# Designing an antibody Fv against ABC-three component system middle component 6

The target was ABC-three component system middle component 6 from Vibrio, possibly a single domain of it.

Target sequence: MIISNYQSQKLSLIVIGANILNIIKNNKNICPLTVFNLYRENFDEITFTYFSYGLDWLFICGAIDIDEFGNIKNAVS

Starting Fv, with each chain numbered sequentially: VH: QVQLVQSGAEVKKPGSSVKVSCRASGGTFSDSEYSWVRQAPGQGLEWMGGINLIFDKIHYAQKFQGRVTITADASTSTAYMELSSLRSEDTAVYYCARLELIIIPELHSPTLVMDYWGQGTLVTVSS VL: AIRMTQSPSSVSASVGDRVTITCRASQSVSNRLAWYQQKPGKAPKLLIYSASYLQSGVPSRFSGSGSGTDFTLTISSLQPEDFATYYCQQSLRSPSTFGPGTKVDIK

Predicted starting complex, target first:
Amino acid sequence: MIISNYQSQKLSLIVIGANILNIIKNNKNICPLTVFNLYRENFDEITFTYFSYGLDWLFICGAIDIDEFGNIKNAVS
Amino acid sequence: QVQLVQSGAEVKKPGSSVKVSCRASGGTFSDSEYSWVRQAPGQGLEWMGGINLIFDKIHYAQKFQGRVTITADASTSTAYMELSSLRSEDTAVYYCARLELIIIPELHSPTLVMDYWGQGTLVTVSS
Amino acid sequence: AIRMTQSPSSVSASVGDRVTITCRASQSVSNRLAWYQQKPGKAPKLLIYSASYLQSGVPSRFSGSGSGTDFTLTISSLQPEDFATYYCQQSLRSPSTFGPGTKVDIK
Repeated sequence: MIISNYQSQKLSLIVIGANILNIIKNNKNICPLTVFNLYRENFDEITFTYFSYGLDWLFICGAIDIDEFGNIKNAVS
Repeated sequence: QVQLVQSGAEVKKPGSSVKVSCRASGGTFSDSEYSWVRQAPGQGLEWMGGINLIFDKIHYAQKFQGRVTITADASTSTAYMELSSLRSEDTAVYYCARLELIIIPELHSPTLVMDYWGQGTLVTVSS
Repeated sequence: AIRMTQSPSSVSASVGDRVTITCRASQSVSNRLAWYQQKPGKAPKLLIYSASYLQSGVPSRFSGSGSGTDFTLTISSLQPEDFATYYCQQSLRSPSTFGPGTKVDIK
């Protein structure tokens, strides 16, 4: 593991997370695949792997949640 | 390199409030998440809530919802936790912790860990 | 909230002994499990993250294993400085929750 590689990955995930939150703000009750497709339509090209990392980060820090239908929503702050 | 320094011990009466500060140094304050964890005498660790400054999100454990308020002041690099309507069972050491994002290449998943902890603040609620 | 349990609640062991501590979650937490060491009067210290990864600066006698609901922290040869209480923590779902702790006393 290289320190500079870690810093670059973290910065990329911050941008990805912010972009995902923007999509979710404008598109309620959509599933992760739909979020990924909207991401690719509206932002720079991204691998599914890095998109998934961003989505996972938002989930583990409590910024998003998953409802009983598998749809993504903003968590209550 | 990251250091968290908390405000000093406090003695409070039941029904009052306490506000504990956690000043961060040695890193960028606004690109992290800070959690508050308490520990009653002889007891385990209990997560109270946290503030994610990156995504501007605050979340609380349900047990404390309505009594705890977590805030941050970027100009002073300080996170705060305020607990209201104090009871004797709120006597505890209150810790702030900074969460670090760790990316594990083999697992292709990020994780958050409490890598930096403040020294703790003893709050005593005397009945 | 995901309930975490630990076993045993305490253990007394001799220097050089192998000590095993288990942690169980009420539902799957995947690999999002961390272990912390806490000495009296001190803040907790991160030992293991993502179930099995050793934090920088932690002696190799510490190891972690497990996934899903069942996790183990092992100290392969107990040292005097390992006298402490050990906590597991899940970080998959908010609210993040800690196990109740396992106190390790050296005989």

All structures and outcomes described here were predicted by a model, and none was measured in an experiment.

## 1. VH L112Y

The modelled interface deteriorated with VH L112Y. In the starting design, this CDR-H3 leucine rested against target W57, I60 and C61, a largely nonpolar patch on a helix. The tyrosine variant could not be placed reliably on the target, so its contacts were unknown. A rigid ring with a polar tip may have been too large for the space that leucine filled. The starting sequence remained the working design.

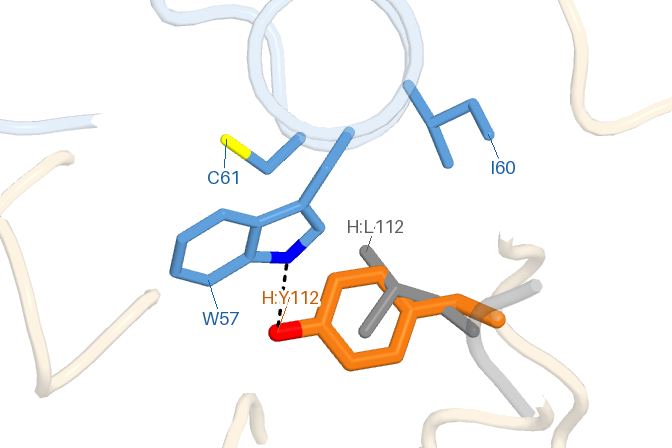
VH L112Y beside target W57, I60 and C61, with the old side chain in gray, the new one in orange and target residues in blue. Throughout, dashed lines are the polar contacts of just the one model drawn; the text goes by what most predictions agree on, which may be fewer bonds.

## 2. VH I58V/I103S

The pair VH I58V/I103S was computed to be unfavorable and was dropped. VH I58, in CDR-H2, had only grazed target S77, whereas VH I103, in CDR-H3, had lain against target Q9 and L13. No dependable complex emerged for the variant. Serine would have removed most of the nonpolar surface facing target L13, making it the likelier cause, but the two changes were not tested separately.

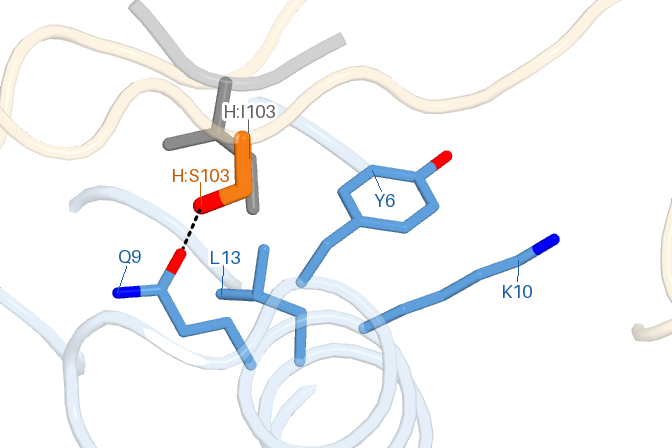
VH I103S with target Y6, Q9, K10 and L13.

## 3. VH D31N

With VH D31N, the Fv was predicted to bind more weakly. The CDR-H1 aspartate had made only marginal contact with target K10, and the variant's position on the target was uncertain. Asparagine has much the same size but no charge, so a lost attraction to that lysine was a possible explanation. The working design kept aspartate.

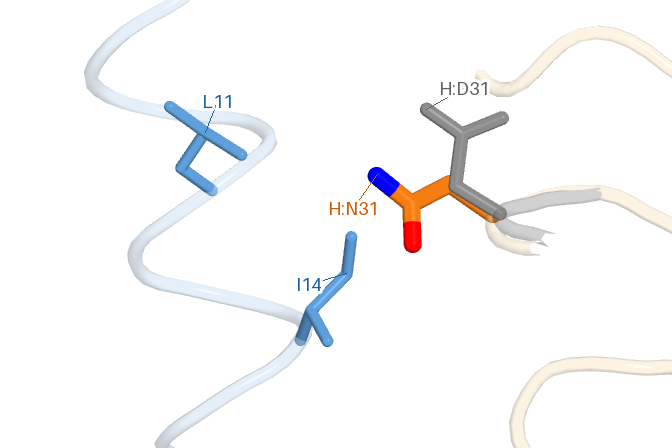
VH D31N with target L11 and I14.

## 4. VH L101M/I103D

The CDR-H3 changes VH L101M/I103D made the modelled interface deteriorate, and neither was kept. VH L101 had leaned on target W57 while forming a backbone hydrogen bond to target Y6, and VH I103 had covered target Q9 and L13. The variant gave no trustworthy bound structure. Methionine is more flexible than leucine, and aspartate is costly to bury beside a hydrophobic residue, so either could have contributed.

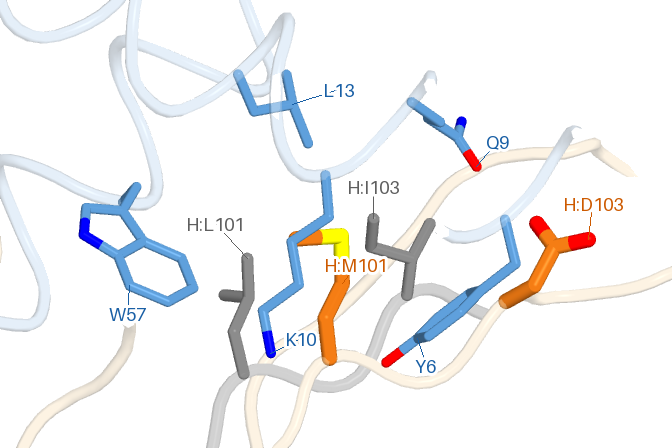
VH L101M/I103D with target Y6, Q9, K10, L13 and W57.

## 5. VH N52S/T111V

Weaker binding was predicted for VH N52S/T111V, which left the working design as it was. VH N52 in CDR-H2 had brushed target C61, and VH T111 in CDR-H3 had been just within reach of target I60. One change shortened a polar side chain, and the other replaced a hydroxyl with a methyl group. With such light original contacts and no reliable model of the new complex, the result went unexplained.

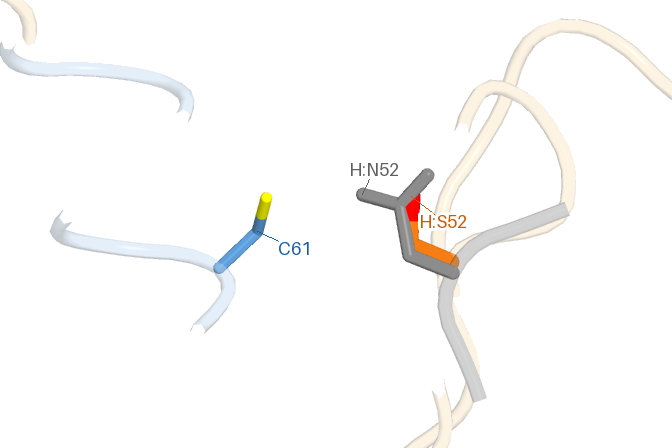
VH N52S with target C61.

## 6. VH L101I

VH L101I was computed to be unfavorable, so leucine stayed. The variant's binding arrangement was too uncertain to show whether the contact with target W57 or the backbone hydrogen bond to target Y6 survived. Isoleucine matches leucine in size and is similarly hydrophobic, but it branches closer to the backbone. The result suggested that shape mattered here, either for fitting the tryptophan or for maintaining the conformation of CDR-H3.

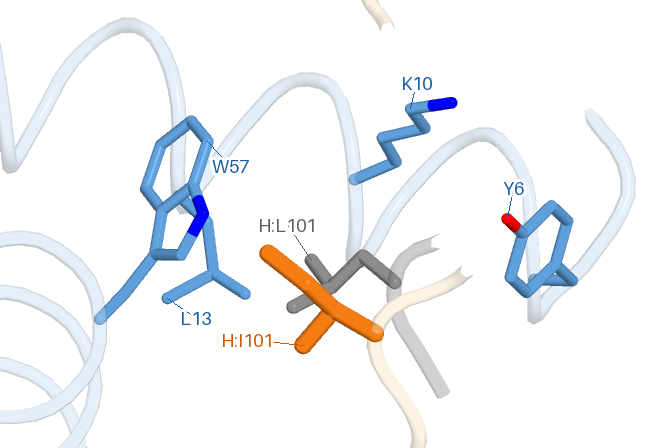
VH L101I with target Y6, K10, L13 and W57.

## 7. VH E33W

After VH E33W in CDR-H1, the modelled interface deteriorated. Glutamate had scarcely reached target C61, and with tryptophan the Fv had no well-defined place on the target. The large ring may have crowded neighboring loops, since a light contact need not mean that there is room to fill. The change was discarded.

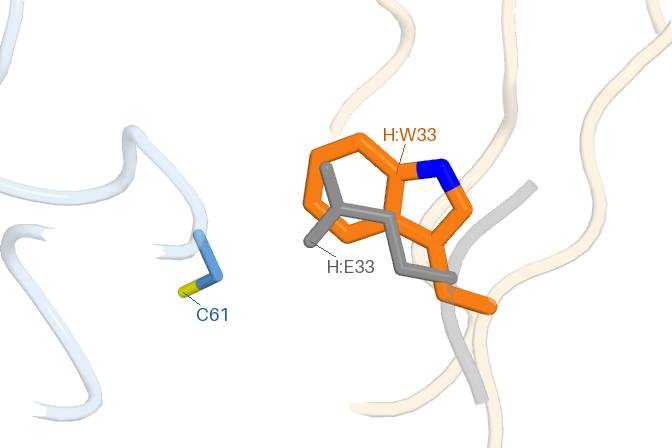
VH E33W with target C61.

## 8. VL S91Y

The VL S91Y variant was predicted to bind more weakly and was set aside. This CDR-L3 serine had made a glancing contact with target I60, and no credible complex was obtained with tyrosine. The contacts offered little explanation, although a bulky ring might have disturbed the way CDR-L3 sat against the rest of the antibody.

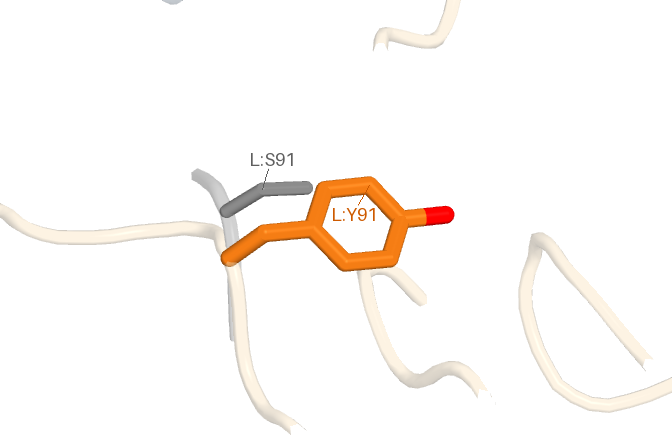
VL S91Y, with no target residue near enough to be drawn.

## 9. VH I103N

VH I103N was computed to be unfavorable, and isoleucine was retained. The change put a polar amide where a hydrocarbon side chain had met target Q9 and L13, and the new contacts could not be established. Unlike the earlier serine and aspartate, asparagine was tested alone. All three results fitted the inference that this position needed a nonpolar side chain.

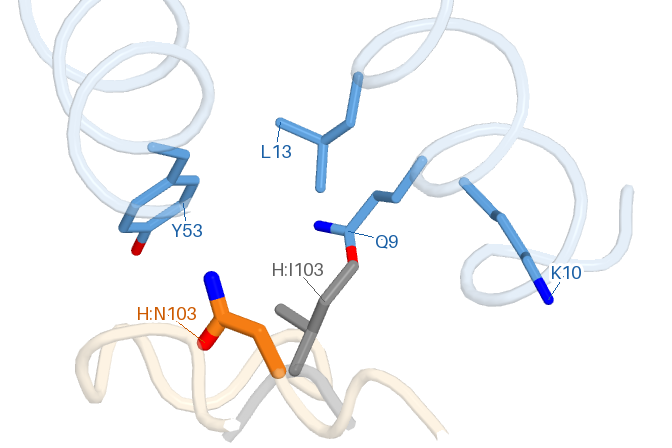
VH I103N with target Q9, K10, L13 and Y53.

## 10. VH K57D

The modelled interface deteriorated when VH K57D reversed a charge in CDR-H2. Lysine had lain against target A63, presumably through the hydrocarbon part of its side chain, while the aspartate variant could not be positioned with confidence. A short, charged side chain probably offered that alanine little nonpolar surface. The working design was still the starting sequence.

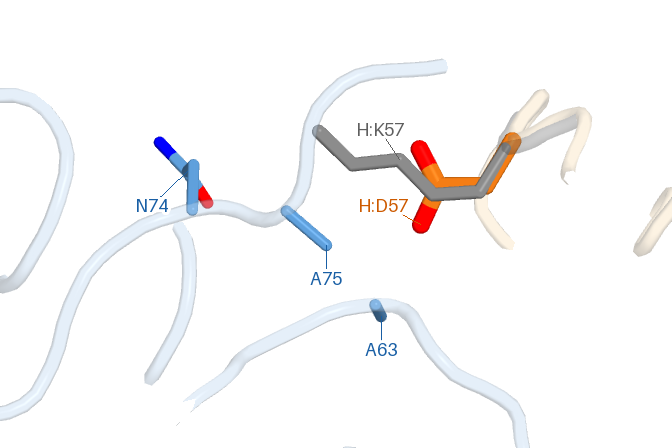
VH K57D, with the variant laid onto the earlier design's pose, beside target A63, N74 and A75.

## 11. VH L101Y

For VH L101Y, the prediction was weaker binding, and the change was not kept. Leucine had contacted target W57 and hydrogen-bonded through the backbone to target Y6, but tyrosine yielded no convincing bound arrangement. Taken with isoleucine, and less directly with the methionine tested in a pair, this suggested a site fitted closely to leucine's shape.

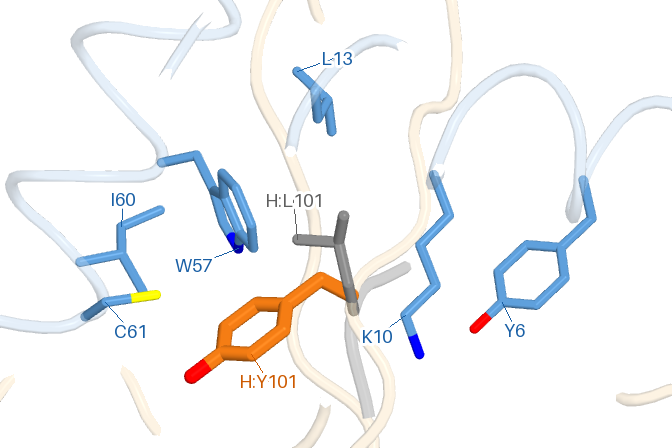
VH L101Y with target Y6, K10, L13, W57, I60 and C61.

## 12. VH K57V

The modelled interface improved with VH K57V, and this variant became the working design. Valine sat against target A63 as lysine had, while elsewhere VH L112 lost its contact with target W57. No new partner accounted for the gain. Because aspartate had been unfavorable at the same position, merely removing the positive charge seemed insufficient. More plausibly, a compact nonpolar side chain suited the alanine and avoided the cost of drawing a charge out of water.

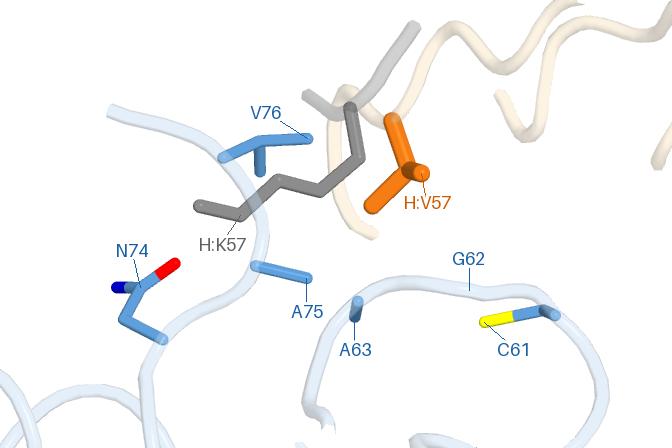
VH K57V with target C61, G62, A63, N74, A75 and V76.

## 13. VL L92I

VL L92I left predicted binding essentially unchanged. In the working design, this CDR-L3 leucine only skimmed target F59 and I60, and isoleucine did the same. Salt bridges appeared elsewhere, between VH E100 and target K10 and between VL R32 and target D56, without a clear overall benefit. Such a loose contact apparently tolerated the change in branching that VH L101 had not. The working design retained leucine.

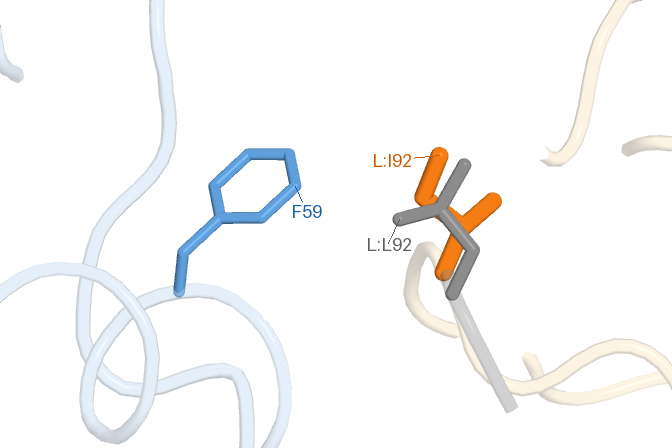
VL L92I with target F59.

## 14. VH H59K/VL L92Y

With VH H59K/VL L92Y, the Fv was predicted to bind more tightly, and both changes entered the working design. In CDR-H2, VH K59 settled against target G62, which histidine had hardly reached. VL Y92 likewise made fuller contact with target F59 than leucine had. Elsewhere, VH L112 regained target W57 and VL R32 met target I60, but VH H108 lost its hydrogen bond and packing with target Y53.

Lysine's longer reach and tyrosine's aromatic surface were both plausible contributors. Since they arrived together, neither could be given the credit.

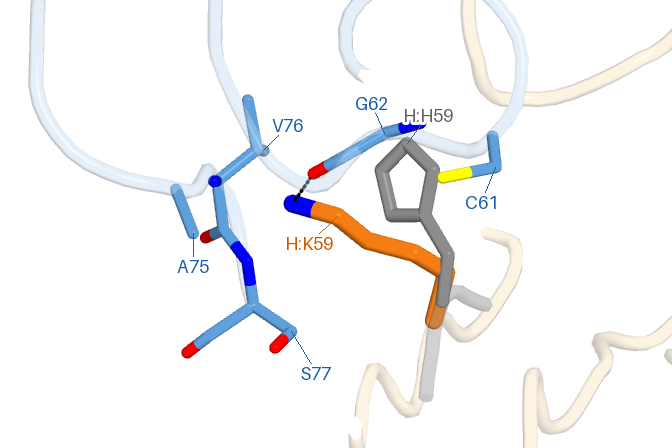
VH H59K with target C61, G62, A75, V76 and S77.

## 15. VL S94K

VL S94K was computed to be favorable and was carried forward. The CDR-L3 serine had only lightly touched target G62. Lysine formed a hydrogen bond to the backbone of target I60 and lay along target C61. These residues sat at the end of a helix, where backbone carbonyls often lack partners, so a long, positively charged donor probably suited the site.

Changes elsewhere may also have mattered. VH V57 gained contact with target G62 and VH K59 hydrogen-bonded to the backbone of target A75, while VH L112 again lost target W57.

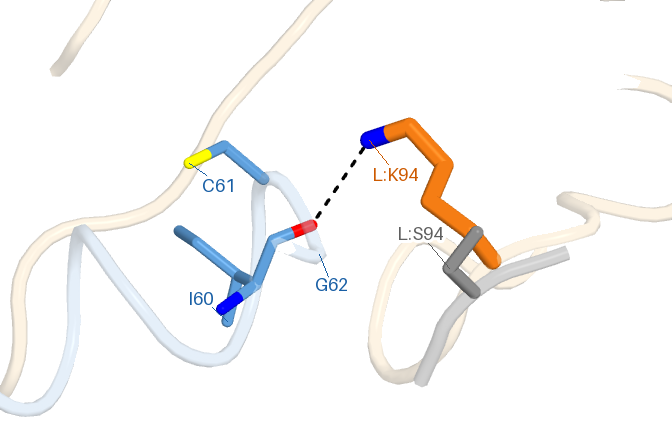
VL S94K with target I60, C61 and G62.

## 16. VH P110T/VL Y92L

After VH P110T/VL Y92L, the modelled interface improved, and both changes were kept. The CDR-H3 proline had rested on target Y53 and D56. Threonine preserved the contact with target Y53 and hydrogen-bonded to target D56 through backbone and side chain. Restored VL L92 met target F59, as tyrosine had, and VH V57 lost its contact with target G62.

Threonine has a backbone NH and a hydroxyl that proline lacks, and both can donate to a carboxylate. That was a reasonable explanation, though no variant isolated it. The result also showed that an improved design did not require tyrosine at VL position 92.

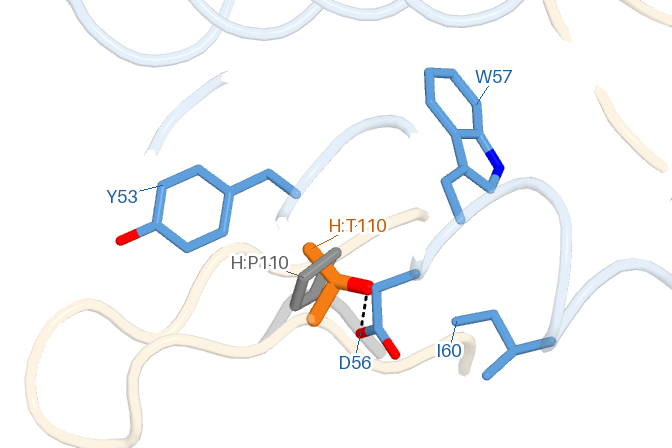
VH P110T with target Y53, D56, W57 and I60.

## The resulting design and what the target wants

Variant 16 was the best design overall, with a confidently modelled interface that was computed to be far more favorable than the starting one. It carried VH K57V/H59K/P110T and VL S94K.

Final sequence: VH: QVQLVQSGAEVKKPGSSVKVSCRASGGTFSDSEYSWVRQAPGQGLEWMGGINLIFDVIKYAQKFQGRVTITADASTSTAYMELSSLRSEDTAVYYCARLELIIIPELHSTTLVMDYWGQGTLVTVSS VL: AIRMTQSPSSVSASVGDRVTITCRASQSVSNRLAWYQQKPGKAPKLLIYSASYLQSGVPSRFSGSGSGTDFTLTISSLQPEDFATYYCQQSLRKPSTFGPGTKVDIK

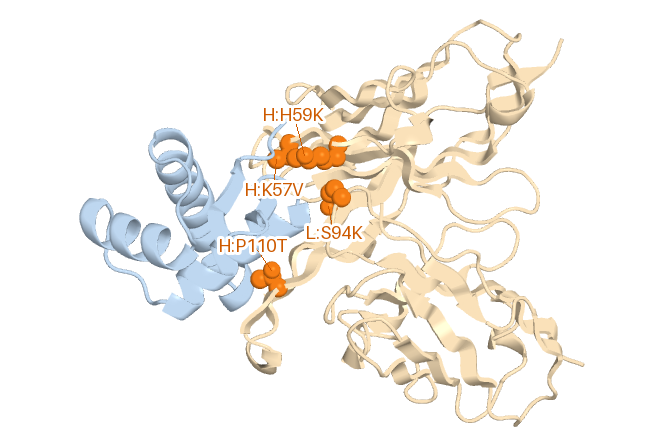
The whole final complex, with the target in pale blue, the binder in pale orange and side chains that differ from the start as orange spheres.

The predictions favored a hydrophobic core against the target's helices. VH I54, F55 and L101 gathered around target W57, with VH I54 also meeting target I14 and VH F55 covering target G17, L21 and L58. VH I103 lay against target Q9, L13 and Y53, and VH L112 against target I60 and C61. Leucine at VH 101 and 112 and isoleucine at VH 103 were preferred to every replacement tried. VH I54 and F55 were never varied, so their importance rested on the modelled contacts alone.

Around that core, the predictions favored a small nonpolar side chain at VH 57, facing target A63 and V76, and a lysine at VL 94 that reached the backbone of target I60. Other hydrogen-bond donors had support only from paired changes: VH K59 to the backbone of target G62 and A75, and VH T110 to target D56. VL 92, beside target F59, tolerated aliphatic or aromatic side chains. The final model also held salt bridges from VH E100 to target K10, VL R32 to target D56 and VL R93 to target D65, none of them tested directly.

The predictions argued against polar side chains at VH 103, altered branching at VH 101, aspartate at VH 57 and asparagine in place of VH D31. They also disfavored the large aromatic rings tried at VH 33, 101 and 112 and at VL 91. Overall, they favored preserving the shape of the nonpolar core and adding donors at its edge, where the target offered backbone carbonyls or a carboxylate.